# Side-chain replacements in a minibinder against a Lachnospiraceae AMP-binding enzyme

The target is an AMP-binding enzyme from Lachnospiraceae.

Target sequence: MLRAHNYNEKYYVYIVDRKKDMINRGGEKIWCTDIEDEIQRIPGVKEVAVAGIPDAVYGEVAAAVVVAHPGTRLSREQIQDELKDRVARYKIPQKILFVDEIPKTPGLKVDKKHIRTMFGG

Starting binder: MMTLYERMLLVLTAMNDALDALDPDDPAHRARRAAIRRARRGFMRIARRQQELEQREARRRRRRQ

Folding the sequences together gives this model.
């Protein structure tokens, strides 16, 4: 009884926790959700996903795929410039790709494995 | 019908197009690029505020219906 109700709340919490994937950049922890939330707030951004990708110097770095609002043109420099006042420098994605849609799994979740391959990983 | 926020996104796009027309490595273009980037930064703040306003208005209208 209490377990069934708590199970539903636990299931919801478990889903939210998967959205907080962490990137370990040379020992510095970066929560993907924190970067995604800041990029999402930038005018003209429709959707964003952040993933860790391999890096020869840091082991792992942040990379983003961004969907712009239809008819809107954004640039990597613009996104990085907007982030400079909002997150620590090491959290700013070094690589950003603009795509028509974010890759999804059959369960309609962000496909971070596919995203990593888009950057050569 | 385009909202005001959507019209502001067209302005941002034009600013980015103007920046692309200026070579970032050409010293003769440096001051002009910097001026456009400053204008874009200020306009982005206004666009963000307008987006928030329109989101709040949309939520208010849904609650009244």
């Amino acid at each position: 009884m209490l377990r069934a109700h708590n199970y539903n709340e636990k299931y919801y919490v478990y889903i939210v926790d998967r959205k907080k994937d962490m990137i370990n950049r040379g020992g510095e922890k970066i929560w993907c959700t924190d970067i995604e939330d800041e990029i999402q707030r930038i005018p003209g951004v429709k959707e964003v996903a952040v993933a860790g990708i391999p890096d020869a110097v840091y082991g792992e770095v942040a990379a983003a795929v961004v969907v712009a609002h239809p008819g809107t043109r954004l640039s990597r420099e613009q996104i990085q410039d907007e982030l400079k006042d909002r997150v620590a420098r090491y959290k700013i994605p070094q690589k950003i790709l603009f795509v028509d849609e974010i890759p999804k799994t059959p369960g309609l979740k962000v496909d971070k494995k596919h995203i990593r391959t888009m950057f050569g990983g | 019908m385009m909202t005001l926020y959507e019209r502001m996104l067209l302005v941002l796009t034009a600013m980015n197009d103007a920046l692309d027309a200026l070579d970032p490595d050409d010293p003769a273009h440096r001051a002009r690029r910097a001026a456009i980037r400053r204008a874009r930064r200020g306009f982005m703040r206004i666009a963000r505020r307008q987006q928030e306003l329109e989101q709040r208005e949309a939520r208010r209208r849904r609650r009244r219906q």

All structures and binding outcomes here are computational estimates, and none has been measured.

## 1. A47S

A47S, in the binder's second helix, is predicted to be neutral relative to the starting design, our initial baseline. Alanine and serine both rest against target Pro43, so the added hydroxyl seems to fit without contributing anything. Ala47 stays.

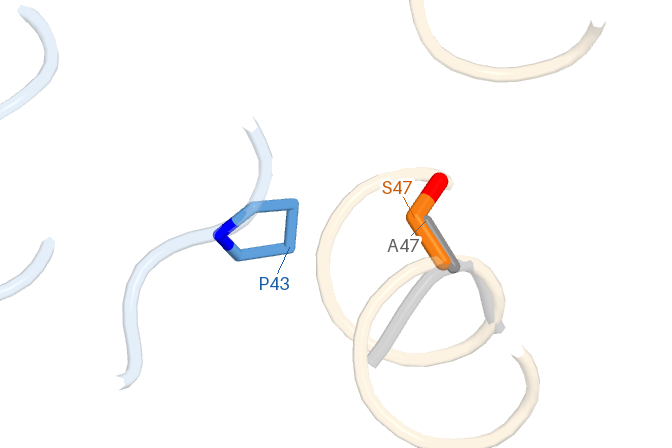
A47S beside target Pro43, with the old side chain in gray, the new one in orange and the target in blue. The close-ups each come from a single predicted structure, whose polar contacts are dashed; the text goes by what most predictions agree on, which may be fewer bonds.

## 2. R37K and R40T

Combining R37K and R40T in helix 2 is predicted to diminish binding sharply. In the baseline, binder Arg37 forms salt bridges with target Glu77 and Asp81, while binder Arg40 pairs with Glu77 and lies against Gln78. The mutant cannot be placed reliably. Shorter side chains may reach this acidic patch poorly, but neither replacement can be blamed alone. Both are dropped.

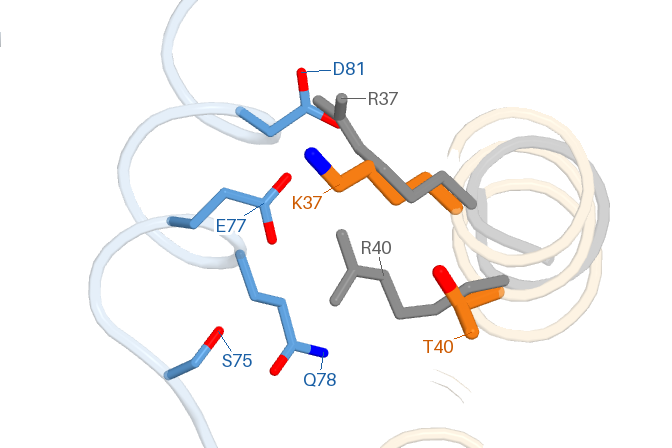
R37K and R40T overlaid on the baseline pose, near target Glu77, Gln78 and Asp81.

## 3. L9M

L9M, in helix 1, is predicted to be deleterious. Binder Leu9 nestles against target loop residues Pro43, Gly44 and His69, and the methionine mutant has no dependable pose. Both side chains are hydrophobic, which suggests that leucine's branched shape matters. Leu9 remains.

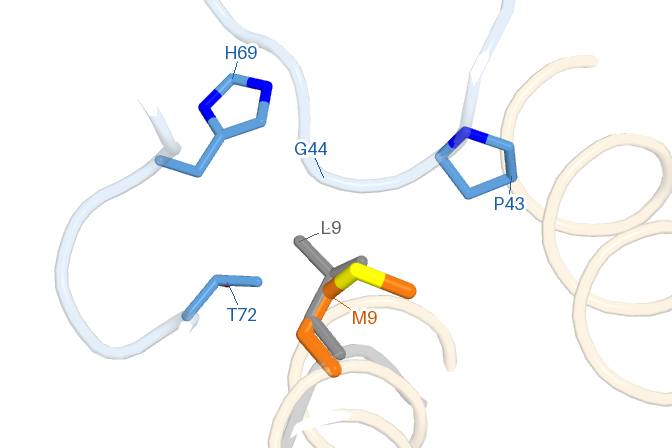
L9M among target Pro43, Gly44, His69 and Thr72.

## 4. T13Y and R41N

T13Y in helix 1 with R41N in helix 2 is predicted to be strongly deleterious. Binder Thr13 sits against target Arg73 and hydrogen-bonds to its backbone, whereas binder Arg41 only grazes target Asp81 and Glu82. Tyrosine could crowd the loop and break that bond, though the paired replacements and an uncertain pose leave this unproven. Neither is kept.

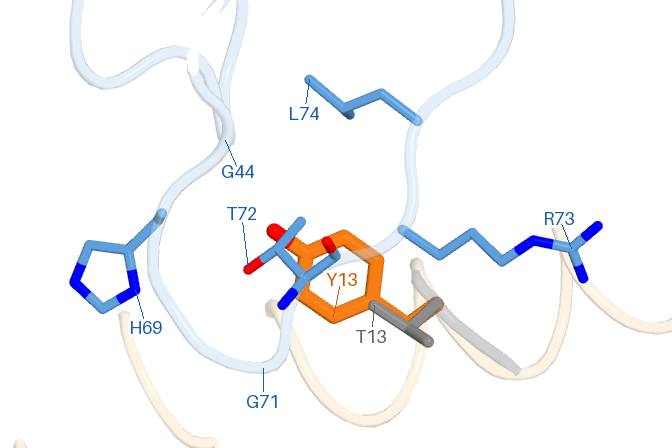
T13Y superimposed on the baseline pose, near target His69, Thr72 and Arg73.

## 5. D17T and R40Q

With D17T in helix 1 and R40Q in helix 2, predicted binding is essentially unchanged. Binder Thr17 gives up the salt bridge to target Arg73. Binder Gln40 still touches target Gln78, but neither it nor binder Arg37 now pairs with Glu77. New packing, of binder Asn16 on target Arg73 and binder Arg41 on target Asp81, may compensate. The baseline stands.

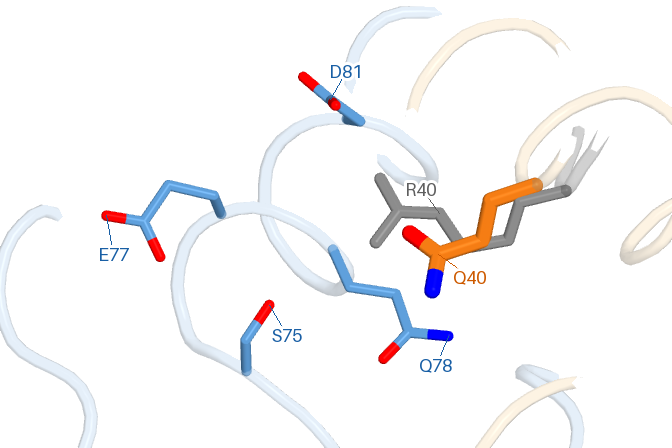
R40Q facing target Glu77, Gln78 and Asp81.

## 6. L12I and R48F

L12I in helix 1 plus R48F in helix 2 is predicted to boost binding. Binder position 12 stays marginal, brushing target Pro43 and now Gln78. Binder Arg48 lies against target Arg41 and Pro43, with its charge close to target Arg41 and Arg86. Phenylalanine keeps the packing and plausibly relieves repulsion.

Salt bridges also appear from binder Arg33 to target Glu77 and from binder Arg41 to target Asp85. The replacements share the credit, and both enter the baseline.

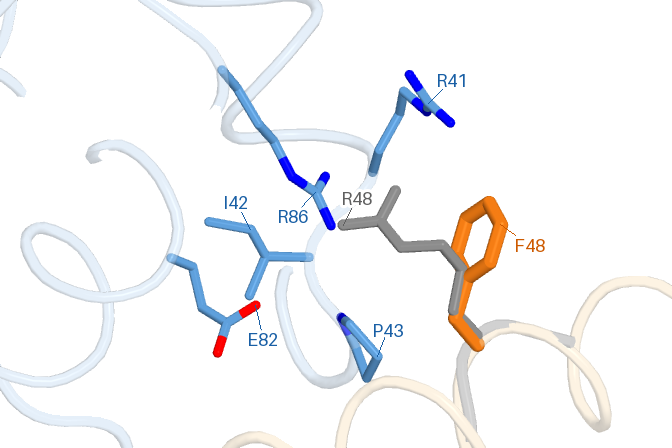
R48F next to target Arg41, Pro43 and Arg86.

## 7. A28E and R41L

The helix 2 pair A28E and R41L is predicted to diminish binding. Binder position 28 makes no lasting target contact in either form. Binder Leu41 trades the salt bridge with target Asp85 for packing against Asp81 and Glu82, and binder Arg33 loses its bridge to target Glu77. The lost bridges or the added negative charge could be responsible. The pair is set aside.

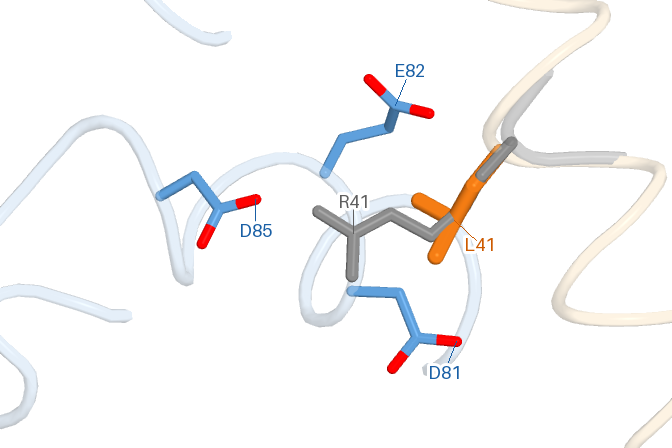
R41L alongside target Asp81, Glu82 and Asp85.

## 8. R38A and M44S

R38A and M44S, both in helix 2, are together predicted to be beneficial. Binder position 38 has no stable target partner before or after. Binder Met44 contacts target Pro43, Gln78 and Glu82, while serine retains Pro43 and hydrogen-bonds to Glu82. A small donor may suit this partly polar site, although its effect is not isolated.

Nearby, binder Ile12 settles against target Pro43 as Phe48 leaves it, binder Arg41 switches from target Asp85 to Asp81, and binder Arg33 loses its Glu77 bridge. Both replacements carry forward.

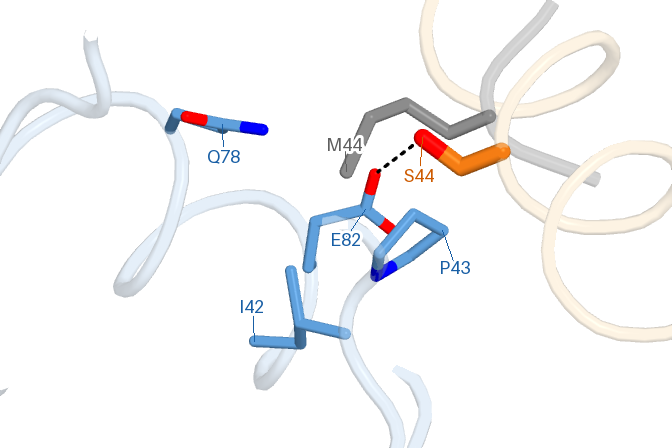
M44S with target Pro43, Gln78 and Glu82.

## 9. E6Q and I12H

In helix 1, E6Q with I12H is predicted to diminish binding greatly. Binder Gln6 loses glutamate's contact with target His69, while binder His12 keeps target Pro43 and adds a hydrogen bond to Glu82.

The binder shifts, gaining contacts with target Gln78 and Asp85. However, its Tyr5 comes off target Pro43, and its Thr13 and Asn16 lose hydrogen bonds to target Arg73. These loop contacts seem to outweigh the gains, and the mutant is discarded.

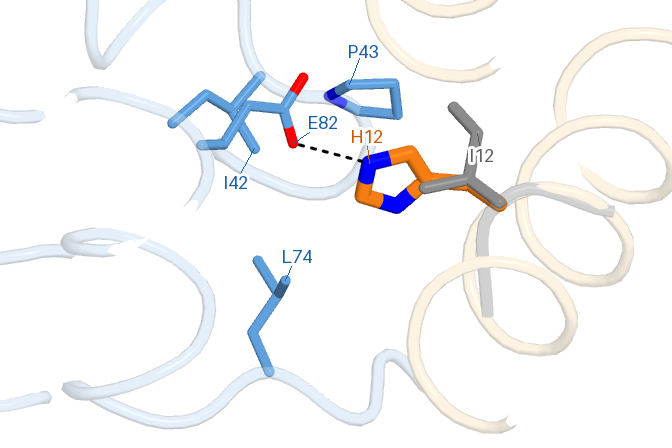
I12H near target Pro43, Leu74 and Glu82, with the old binder laid onto the new pose.

## 10. L19H and A47Y

Pairing L19H in helix 1 with A47Y in helix 2 is predicted to be highly deleterious. Binder Leu19 only skims target Glu77, while binder Ala47 sits directly against target Pro43. No trustworthy pose emerges. Since serine is tolerated at 47, tyrosine may simply be too large, though His19 could contribute. Neither is adopted.

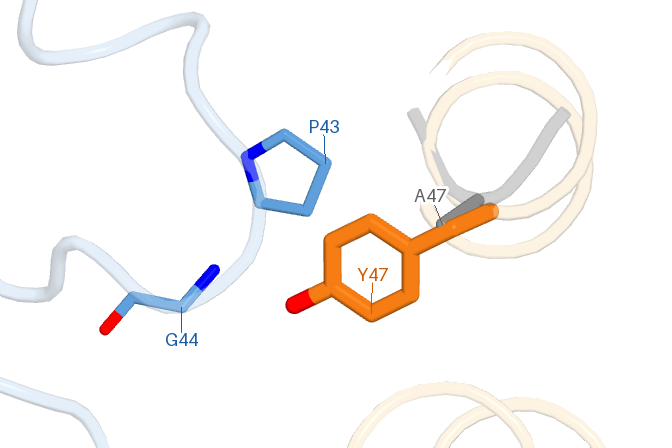
A47Y placed on the baseline pose beside target Pro43 and Gly44.

## 11. D20R and R40K

D20R in helix 1 and R40K in helix 2 are predicted to diminish binding severely. Binder Asp20 pairs with target Arg73, and binder Arg40 bridges to target Glu77 and Asp81 while touching Gln78. The mutant's placement is uncertain. Position 40 accepts glutamine in mutant 5, so charge reversal opposite Arg73 is the likelier cause. The baseline is unchanged.

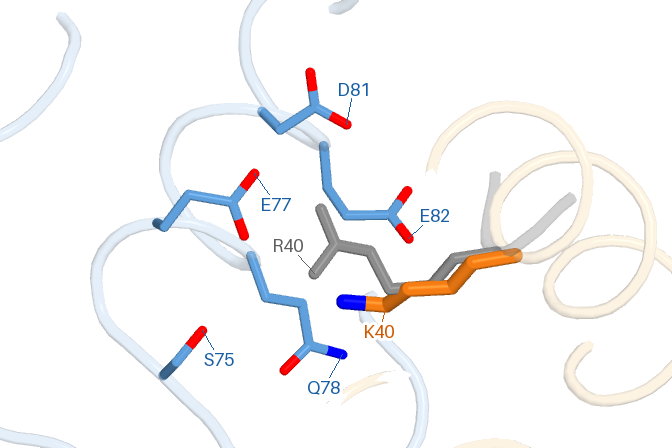
R40K mapped onto the baseline pose, near target Glu77, Gln78 and Asp81.

## 12. R41L

R41L alone, in helix 2, is predicted to be beneficial. Binder position 41 exchanges a salt bridge to target Asp81 for packing against Glu82. Binder Arg33 and Arg45 gain bridges to target Glu77 and Asp85 respectively, and binder Arg37 leans onto Glu77, although Ile12 loosens from target Pro43.

Neighboring arginines apparently take over the charge pairing. The contrast with mutant 7 could reflect the absence of A28E or the presence of R38A and M44S. Leu41 joins the baseline.

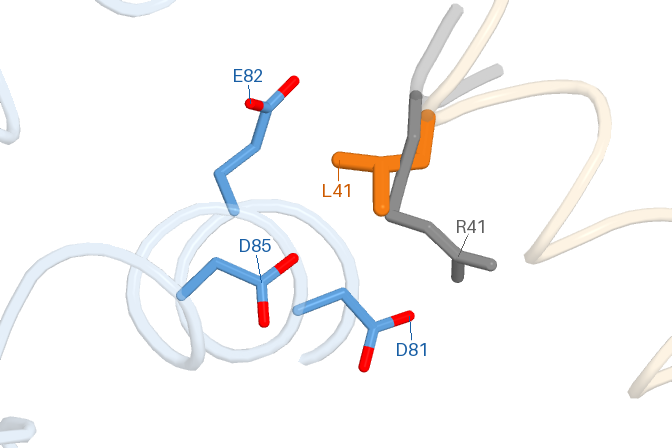
R41L opposite target Asp81, Glu82 and Asp85.

## 13. L9S and N16Y

The helix 1 replacements L9S and N16Y are predicted to be strongly deleterious. Binder Leu9 covers target Pro43, Gly44 and His69, and binder Asn16 hydrogen-bonds with target Arg73 and Gln78. Serine probably underfills the first site while tyrosine crowds the second, but there is no reliable pose to confirm this. Both are rejected.

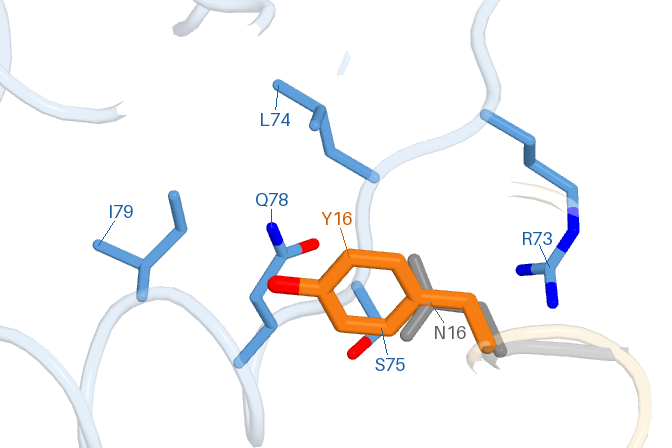
N16Y overlaid on the baseline pose, with target Arg73, Leu74 and Gln78.

## 14. L9Y and N16S

At the same positions, L9Y with N16S is predicted to diminish binding drastically. Again the binder cannot be positioned with confidence. Tyrosine may fit poorly by target Pro43, and serine may be too short to link target Arg73 and Gln78. Binder Leu9 and Asn16 stay.

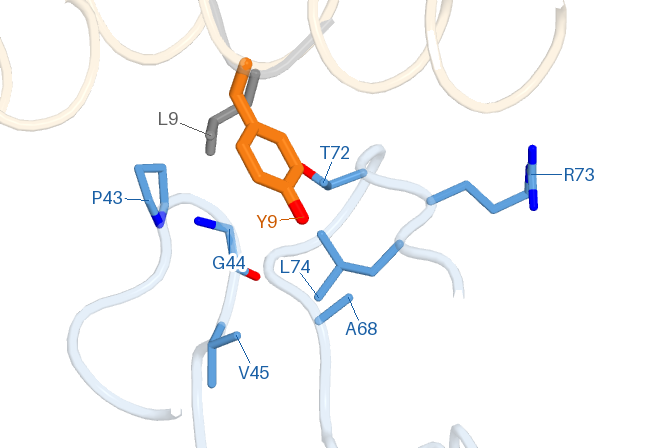
L9Y superimposed on the baseline pose, near target Pro43, Gly44 and Thr72.

## 15. N16S and R33Y

N16S in helix 1 with R33Y in helix 2 is predicted to be highly deleterious. Binder Ser16 scarcely reaches target Arg73 and Gln78, losing asparagine's hydrogen bonds. Binder Tyr33 makes no steady contact in place of the bridge to target Glu77, and binder Arg40 loses its Glu77 bridge too. Binder Leu9 slides from target His69 to Thr72. Losses on both helices probably contribute, so the baseline holds.

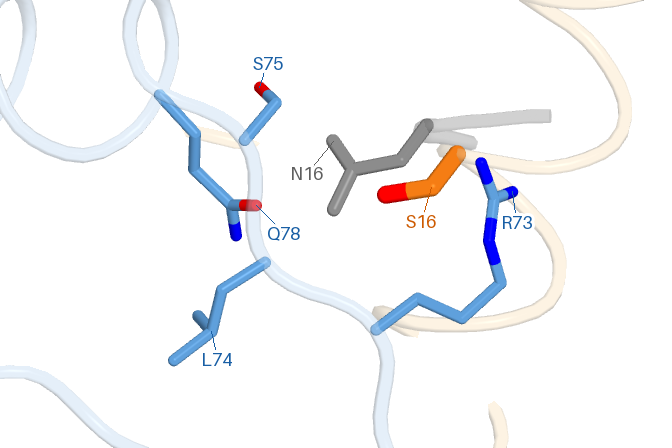
N16S beside target Arg73, Leu74, Ser75 and Gln78.

## 16. I12S and N16Y

Together, I12S and N16Y in helix 1 are predicted to diminish binding sharply. Binder Ile12 only lightly touches target Pro43 and Gln78, so suspicion falls on losing the Asn16 hydrogen bonds to target Arg73 and Gln78. The pose is too uncertain to settle this, and neither replacement is retained.

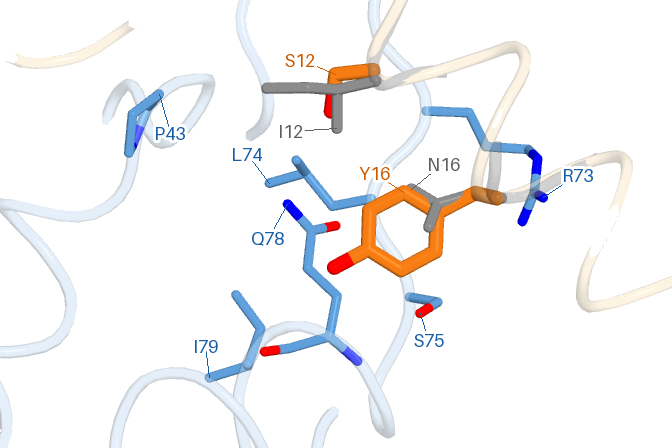
I12S and N16Y placed on the baseline pose, near target Pro43, Arg73 and Gln78.

## What the predictions favor for this target

The best design carries L12I, R38A, R41L, M44S and R48F. It has a confidently modelled interface and is predicted to bind far better than the starting binder.

Final sequence: MMTLYERMLLVITAMNDALDALDPDDPAHRARRAAIRAARLGFSRIAFRQQELEQREARRRRRRQ

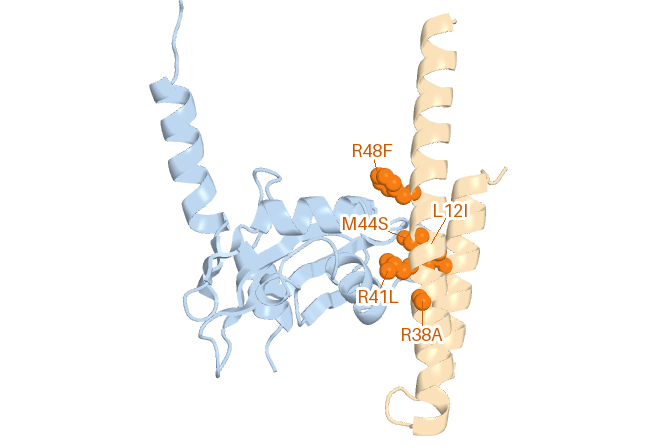
The final complex, with the target in pale blue, the binder in pale orange and side chains that differ from the start as orange spheres.

On binder helix 1, the predictions favor a close fit to the target's loops. Aromatic Tyr5 and branched, hydrophobic Leu9 cover target Pro43 and Gly44. Compact, polar Thr13 and Asn16 hydrogen-bond to the backbone of target Arg73, while acidic Asp20 and the apparently more dispensable Asp17 meet its charge.

On helix 2, they favor arginines at 33, 37, 40 and 45 facing target Glu77, Asp81 and Asp85, although not every bridge is needed. Small residues at 44 and 47 suit target Pro43, with Ser44 also bonding to Glu82. In this setting, leucine is preferred at binder position 41, and uncharged Phe48 suits target Arg41.

The predictions argue against replacing binder Leu9 or Asn16, putting histidine at 12 or bulky rings at 13 or 47, and placing positive charge opposite the target's arginines. Apart from L9M, these warnings come from paired replacements, so the blame on any single residue remains an inference.